Interviewer: What is the target, and where does the binder sit?

Designer: It is a ubiquitin-like protease family profile domain-containing protein from Asterozoa, possibly just one domain of it. The site combines a partly hydrophobic helical surface with polar and charged residues on nearby strands and loops. All structures and binding outcomes here are computed, not measured.

Interviewer: The target sequence is: MAASSEQKVLSYHDTLLRNSDLQLLDGPRWLNDKLISFAFEYFEYDKFKDLAGKVAFVSPEVTQCIKLSRDDEVAIFLDPLDLSSKDFVFLAVNDHHCQDSAGGSHWSLLIFDRTDNKFSHYDSSGSMNQGSAMILCCKLHPFLKASGEITLVAEECPQQDNGYDCGLYVICVAEHLCQQMIDGNTEPLRQKVTGKTVQDKRTELKTLIHNLAREGTR

The starting 63-residue minibinder is: MRRFRVRGTKLTKILIYLFKRRGINLKVEKDPDTLVIESVEDPSLYQYLYLYKDYFEDYEFDD

The two are predicted to dock like this:
Amino acid sequence: MAASSEQKVLSYHDTLLRNSDLQLLDGPRWLNDKLISFAFEYFEYDKFKDLAGKVAFVSPEVTQCIKLSRDDEVAIFLDPLDLSSKDFVFLAVNDHHCQDSAGGSHWSLLIFDRTDNKFSHYDSSGSMNQGSAMILCCKLHPFLKASGEITLVAEECPQQDNGYDCGLYVICVAEHLCQQMIDGNTEPLRQKVTGKTVQDKRTELKTLIHNLAREGTR
Amino acid sequence: MRRFRVRGTKLTKILIYLFKRRGINLKVEKDPDTLVIESVEDPSLYQYLYLYKDYFEDYEFDD
């Protein structure tokens, strides 16, 4: 039982997924940082690789290290990311206080847009992850080399109707926004990211992970 | 002296640099896909490994 849950399923760039990670896709379960990290790396190295010169995806683990870093050490985590060269920076924001609501973590999406010179925050469960997003904006801003004051906009975002889908909303919203950069589609998020889309994404991710794992064993 | 292996990710390389900058005496050898770390037994190293344990996957001691 414990040995099978620890069994490695997929090694994908920096992300290592085990059976226990994949089981979280079998709802109604919260996603962990490893699943979001996998999705961001899949976007970066495969699905949206043509955006790699313009878009940075910062893994949830690195984002948490930035958030918790001492002021005199934050550069150690930020300098290697070369954020000043990017037009867009995508981050997954975690609020440790989400444990009180549905017994799980709360995830939201923070994006810096250099052209508009603003941070956009997409939160599928109310609006209260805004404080954690602002903390990150303050730490990131000096390393973006952006002019002026920090602007953080709470964007309209499809709202989850349960306590555990927030990680899927992060992935689906990030995917939609990246797709818009490629094809120029101006469809609103509310039309493309729905409860059905989010539920389908769980199956889609499981299939993708299994396909990638099968290719690695050959 | 203790030896241990960690997955060689961008984050683990950054954390090892942080440990060195904080004065922890350690040596790092590259092995395919892993970092092999040798250190004099230093309580500070174990405290930092515990603090960041969620980011050091495939963490094991070579005893």
């Amino acid at each position: 039982m414990a040995a099978s849950s620890e069994q490695k399923v997929l090694s994908y760039h920096d992300t290592l997924l085990r059976n226990s990670d994949l089981q979280l896709l079998d709802g109604p379960r919260w996603l962990n940082d490893k699943l979001i990290s996998f999705a961001f790396e899949y976007f970066e190295y495969d699905k949206f690789k043509d955006l790699a010169g313009k878009v940075a995806f910062v893994s949830p683990e690195v984002t948490q290290c930035i958030k918790l870093s001492r002021d005199d050490e934050v550069a150690i985590f930020l300098d290697p990311l070369d954020l000043s060269s990017k037009d867009f920076v995508f981050l997954a924001v975690n609020d440790h206080h989400c444990q009180d609501s549905a017994g799980g973590s709360h995830w939201s999406l923070l994006i810096f847009d250099r052209t508009d010179n603003k941070f956009s925050h997409y939160d599928s469960s109310g609006s209260m992850n805004q404080g954690s997003a602002m903390i990150l904006c303050c730490k990131l801003h000096p390393f973006l080399k952006a002019s002026g004051e920090i602007t953080l906009v709470a964007e309209e975002c499809p709202q989850q109707d349960n306590g555990y889908d927030c990680g899927l909303y992060v992935i689906c919203v990030a995917e939609h926004l990246c797709q818009q950069m490629i094809d120029g589609n101006t469809e609103p998020l509310r039309q493309k990211v729905t409860g059905k889309t989010v539920q389908d994404k769980r199956t889609e991710l499981k299939t993708l992970i299994h396909n990638l794992a099968r290719e690695g064993t050959r | 002296m203790r030896r241990f292996r960690v997955r060689g990710t961008k984050l683990t390389k950054i954390l090892i640099y942080l440990f060195k900058r904080r004065g922890i005496n350690l040596k790092v050898e590259k092995d395919p896909d892993t970092l092999v770390i040798e250190s004099v037994e230093d309580p500070s190293l174990y405290q930092y490994l515990y603090l960041y344990k969620d980011y050091f996957e495939d963490y094991e001691f070579d005893d």

Binder L18, in helix 1, rests against target E73. Does L18→R gain or lose affinity?

Designer: It loses predicted affinity, so the starting design remains the current lead. Arginine might seem a natural partner for glutamate, but no reliable pose emerges. The position may need a nonpolar side chain.

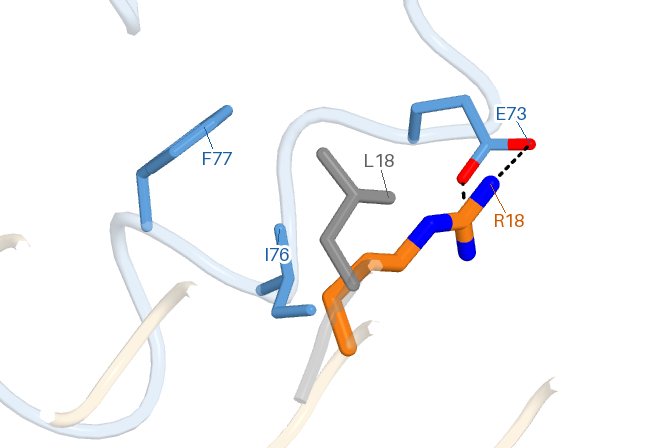
L18→R beside target E73, I76 and F77, with the old side chain gray, the new one orange and target residues blue. Only one of the repeated predictions is pictured each time, with dashes for its possible hydrogen bonds; the text counts only contacts that most of the models share.

Interviewer: Binder R7, in strand 1, hydrogen-bonds to target S11 and the backbone of H13, D14 and T15, and touches L16. Is binding diminished by R7→L?

Designer: Yes, predicted binding is diminished, and R7 stays. The variant's placement is uncertain, plausibly because leucine's side chain cannot donate those hydrogen bonds.

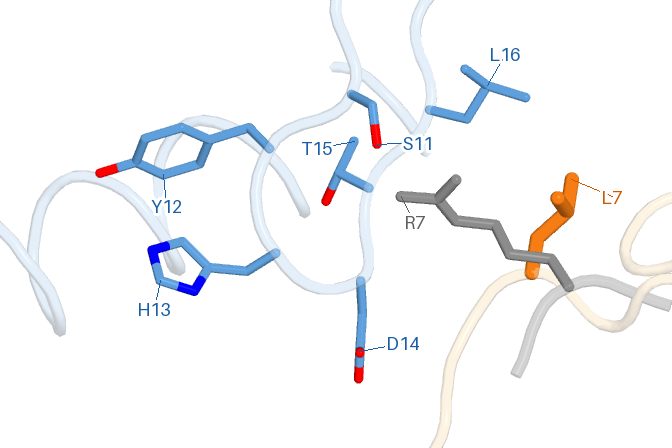
R7→L, overlaid on the earlier pose, with target S11, Y12, H13, D14, T15 and L16.

Interviewer: Binder loop residue I24 has no consistent target contact. Would I24→V hurt?

Designer: No, it should help, and this variant becomes the current lead. Valine has no consistent contact either, so the contacts don't explain the gain.

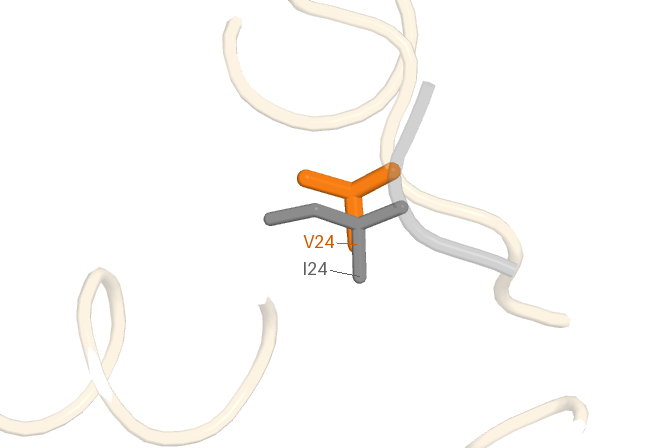
I24→V, with no target residue close enough to draw.

Interviewer: Binder K10 contacts target D14; binder L11 meets target E61, V62, C65 and F77; binder R21 meets target I76; and binder Y55 meets target E61 and C65. Does K10→F/L11→V/R21→K/Y55→K improve affinity?

Designer: No, predicted affinity drops, and none is kept. There is no dependable pose. Shrinking L11 or removing the Y55 ring could cost packing, but no mutation can be blamed individually.

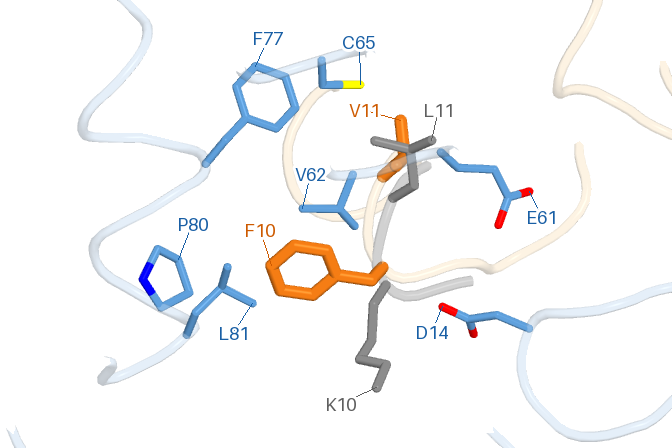
K10→F/L11→V with target D14, E61, V62, C65, F77, P80 and L81.

Interviewer: Binder L18 now lies against target E73, I76 and F77. After L18→I, does binding go down?

Designer: Yes, it goes down sharply in the prediction, so leucine stays. The complex cannot be placed reliably. With both arginine and the nonpolar isoleucine faring worse, leucine's particular shape probably matters.

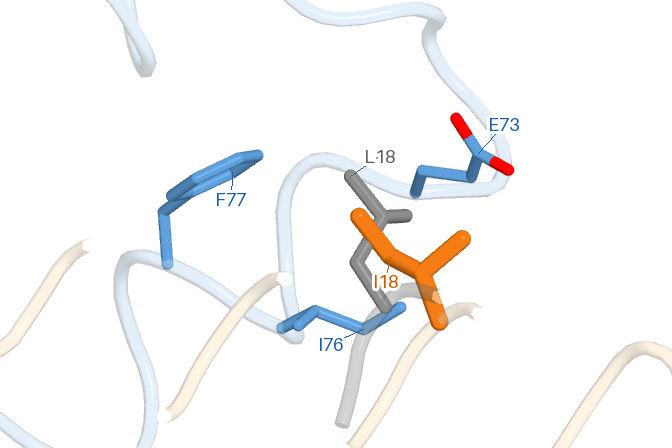
L18→I, overlaid on the earlier pose, with target E73, I76 and F77.

Interviewer: Binder I14, in helix 1, touches target I76, F77 and P80. Does I14→M gain or lose affinity?

Designer: It gains predicted affinity and is carried forward. Methionine keeps target F77 and P80 and trades I76 for V62. Its longer, flexible chain may fit this hydrophobic patch better, although binder K10 loses packing against target D14, and binder L11 against target C65.

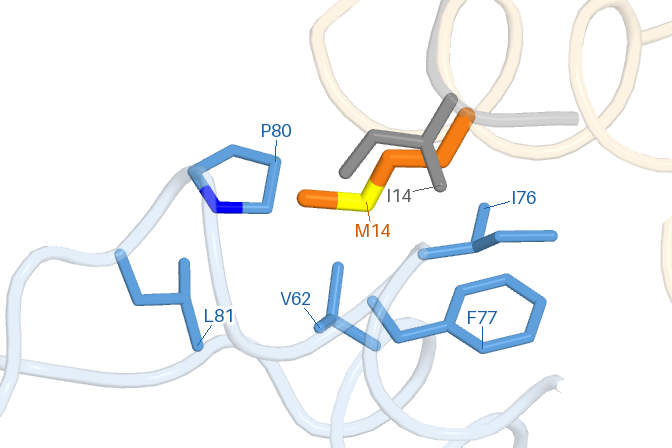
I14→M with target V62, I76, F77, P80 and L81.

Interviewer: Binder Y52, in helix 2, leans on target C65. Is binding diminished by Y52→T?

Designer: No, it is computed to be about the same, and the current lead stands. Threonine makes no lasting contact, while binder L51 picks up target Q64, perhaps compensating.

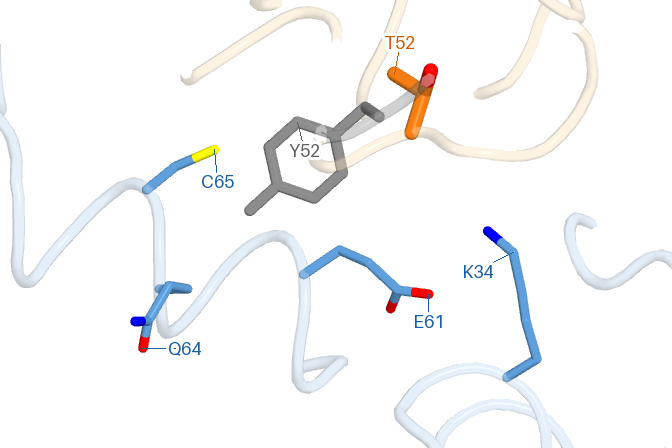
Y52→T with target K34, E61, Q64 and C65.

Interviewer: Binder R21, in helix 1, only grazes target D72 and I76. Would R21→H hurt?

Designer: No, it is expected to help, and it joins the current lead. Histidine settles against target E73 and I76. A compact ring may pack there more readily than a long, mobile arginine.

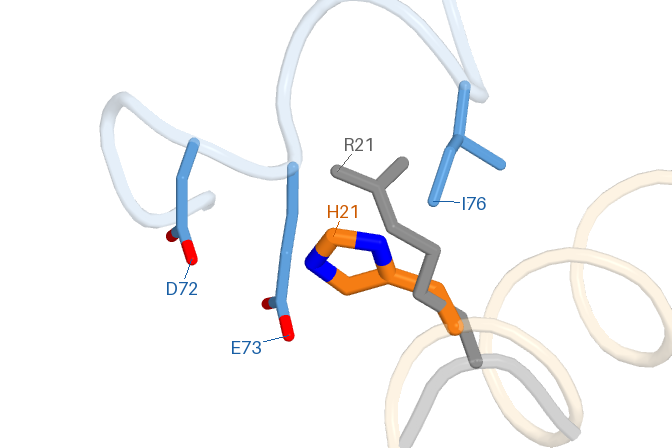
R21→H with target D72, E73 and I76.

Interviewer: Binder G8 brushes target D14, and binder Y17 rests on target I76. Binder E38 has no regular contact, while binder E57 touches target L16 and forms a salt bridge with K34. Does G8→A/Y17→E/E38→T/E57→D improve affinity?

Designer: Yes, modelled affinity improves, and all four are kept. Binder D57 retains the salt bridge, packs against target K34 and makes a backbone hydrogen bond to target R18. Binder A8 and E17 only skim target D14 and I76 respectively, and binder T38 stays clear.

Elsewhere, binder H21 gains a hydrogen bond to target D72 and binder D58 reaches target L16, while binder R7 loses its bond to target S11. The shorter aspartate may seat its loop better, but its contribution isn't isolated.

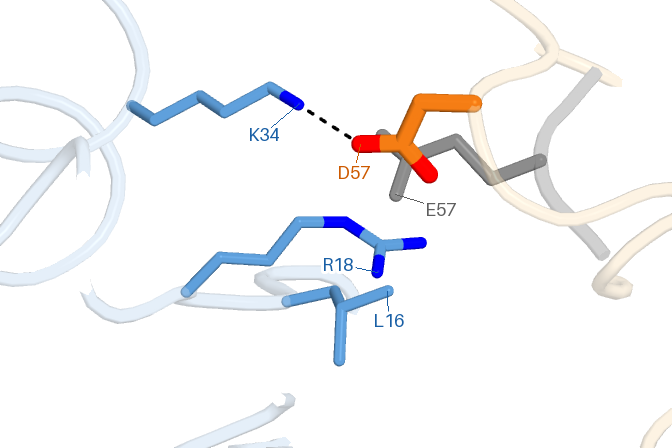
E57→D with target L16, R18 and K34.

Interviewer: M1, at the binder's N-terminus, has no stable target contact. After M1→G, does binding go down?

Designer: No, predicted binding goes up, making this the current lead. Glycine has no stable contact either. Binder D57 gains packing against target L16, but the connection is unclear.

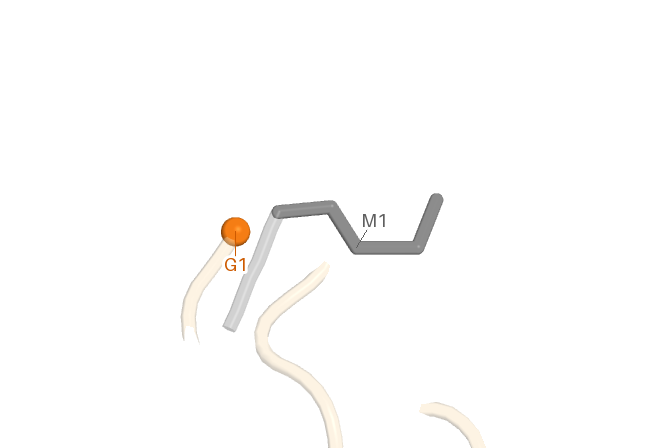
M1→G, with no target residue near enough to show.

Interviewer: Binder Q47, in helix 2, also lacks a steady partner. Does Q47→E gain or lose affinity?

Designer: Neither; predicted affinity is conserved, and Q47 stays. The added charge finds no partner, which may be why it matters little, though binder D57 slips off target L16.

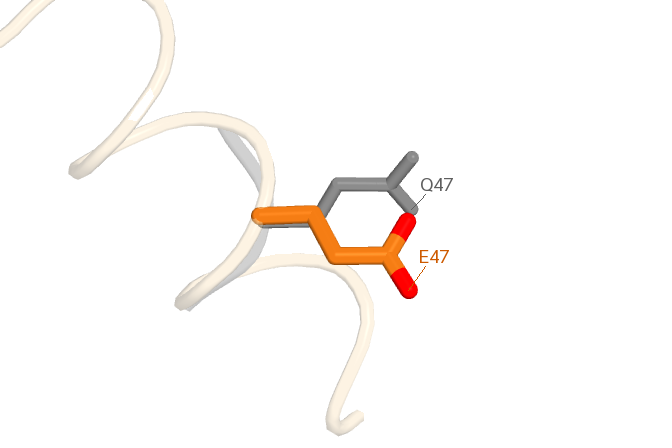
Q47→E, with no target residue within drawing range.

Interviewer: Binder loop residue Y59 makes no persistent target contact. Is binding diminished by Y59→L?

Designer: No, it is essentially undiminished in the model, and the current lead is unchanged. Leucine finds no partner either. Binder H21 loses its bond to the target's D72 backbone, binder D57 its packing with target L16, and binder D58 its salt bridge to target K8, suggesting these contacts aren't essential.

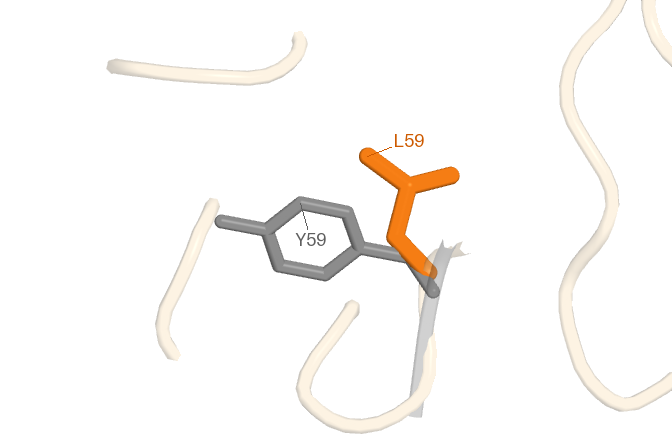
Y59→L, with no target residue close enough to appear.

Interviewer: Binder D33 sits in a loop without steady target contact. Would D33→K hurt?

Designer: No, likely no real effect, and it isn't adopted. Lysine stays off the target too, probably making the charge reversal tolerable, although binder L51 loses contact with target D100.

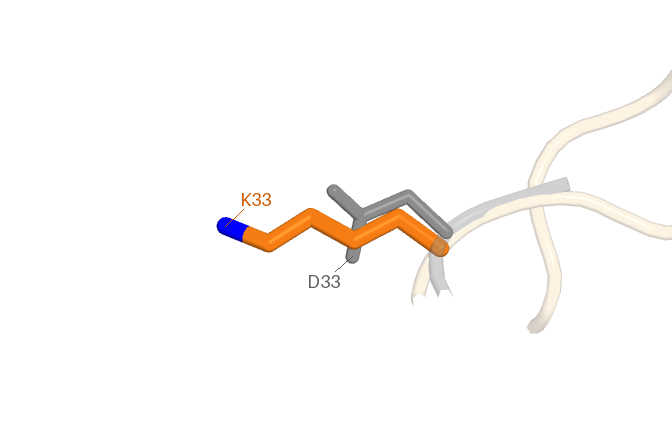
D33→K, with no target residue nearby to draw.

Interviewer: Binder E41 is another loop residue without a regular partner. Does E41→Q improve affinity?

Designer: No, computed affinity is steady, so E41 remains. Glutamine doesn't engage the target, and binder D57 loses its contact with target L16. The charge at 41 seems unimportant.

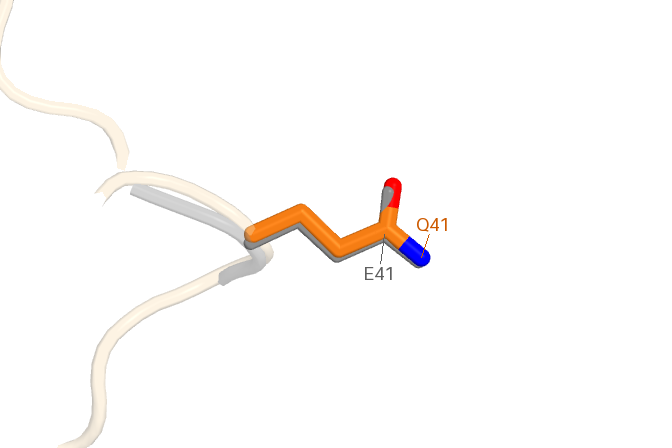
E41→Q, with no target residue near enough to include.

Interviewer: Binder K10 makes a backbone hydrogen bond to target D14, and binder L11 touches target E61 and V62. Binder D54 grazes target K34, S101 and A102, while binder D58 forms salt bridges with target K8 and R18 and touches L16. After K10→M/L11→E/D54→P/D58→E, does binding go down?

Designer: Yes, it is predicted to go down, and the set is dropped. Binder M10 keeps the backbone bond and reaches target L81. Binder E11 keeps its packing and hydrogen-bonds to target S59, but brings negative charge near target D14 and E61. Binder P54 merely brushes target K34, and binder E58 retains only target K8. Binder L51 and D57 also lose packing against target D100 and K34 respectively. Repulsion and the missing salt bridge are plausible causes, but they can't be separated.

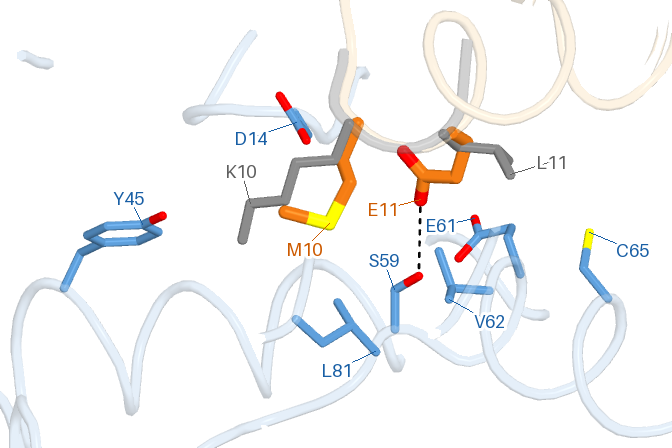
L11→E/K10→M with target D14, Y45, S59, E61, V62, C65 and L81.

Interviewer: Binder M14 now nestles among target V62, F77, P80 and L81. Does M14→V gain or lose affinity?

Designer: It loses predicted affinity, so methionine stays. Valine reaches only target F77, while binder L18 loses target I76 and binder L51 loses target D100. Both valine and isoleucine trail methionine, suggesting that this patch rewards reach and flexibility over branching near the backbone.

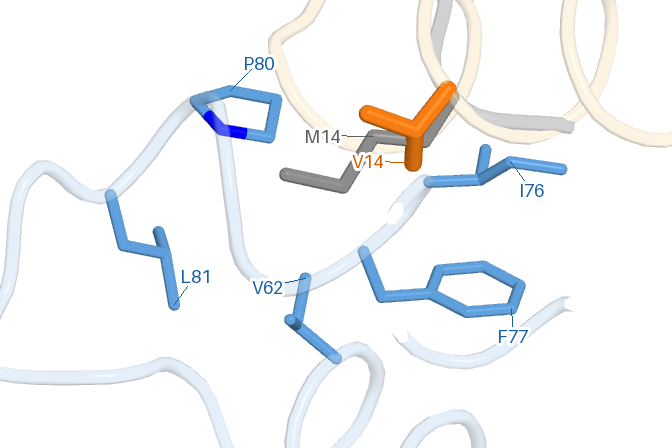
M14→V with target V62, I76, F77, P80 and L81.

Interviewer: Which design is best overall?

Designer: The one carrying M1→G/G8→A/I14→M/Y17→E/R21→H/I24→V/E38→T/E57→D. It is predicted to bind far better than the start, with a confidently modelled interface. Its sequence is: GRRFRVRATKLTKMLIELFKHRGVNLKVEKDPDTLVITSVEDPSLYQYLYLYKDYFDDYEFDD

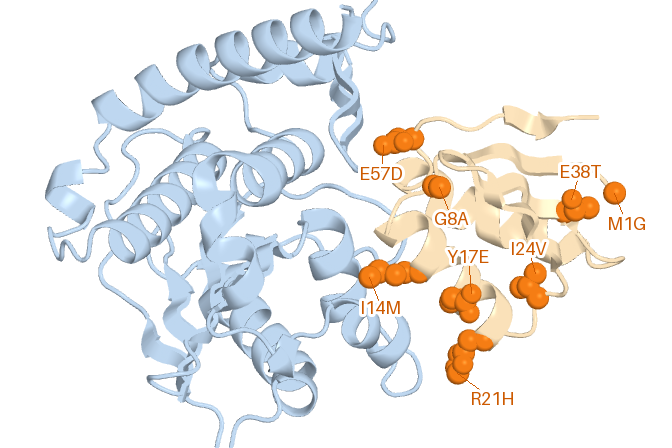
The final complex, with the target pale blue, the binder pale orange and side chains that differ from the start as orange spheres.

Interviewer: What does this target want from a binder?

Designer: The predictions favor a nonpolar face on helix 1, made of binder L11, M14, L15 and L18, against target V62, I76, F77, P80 and L81. Among the side chains tried, they prefer flexible methionine at 14, leucine at 18 and a compact histidine at 21, beside target D72 and E73.

On the polar side, they favor binder R7 donating hydrogen bonds to the target backbone at H13 and D14. The best model also sets binder D57 and D58 against target K34, K8 and R18, and binder Y55 against target E61, D100 and S101, though these positions change only in groups.

They disfavor leucine at binder position 7, valine at 14, and arginine or isoleucine at 18. Less certainly, they argue against an acid at 11, next to the target's own acids. Mutations away from the interface are often neutral, yet V24 and G1 in the binder improve predicted binding, so contacts alone don't reveal every useful position.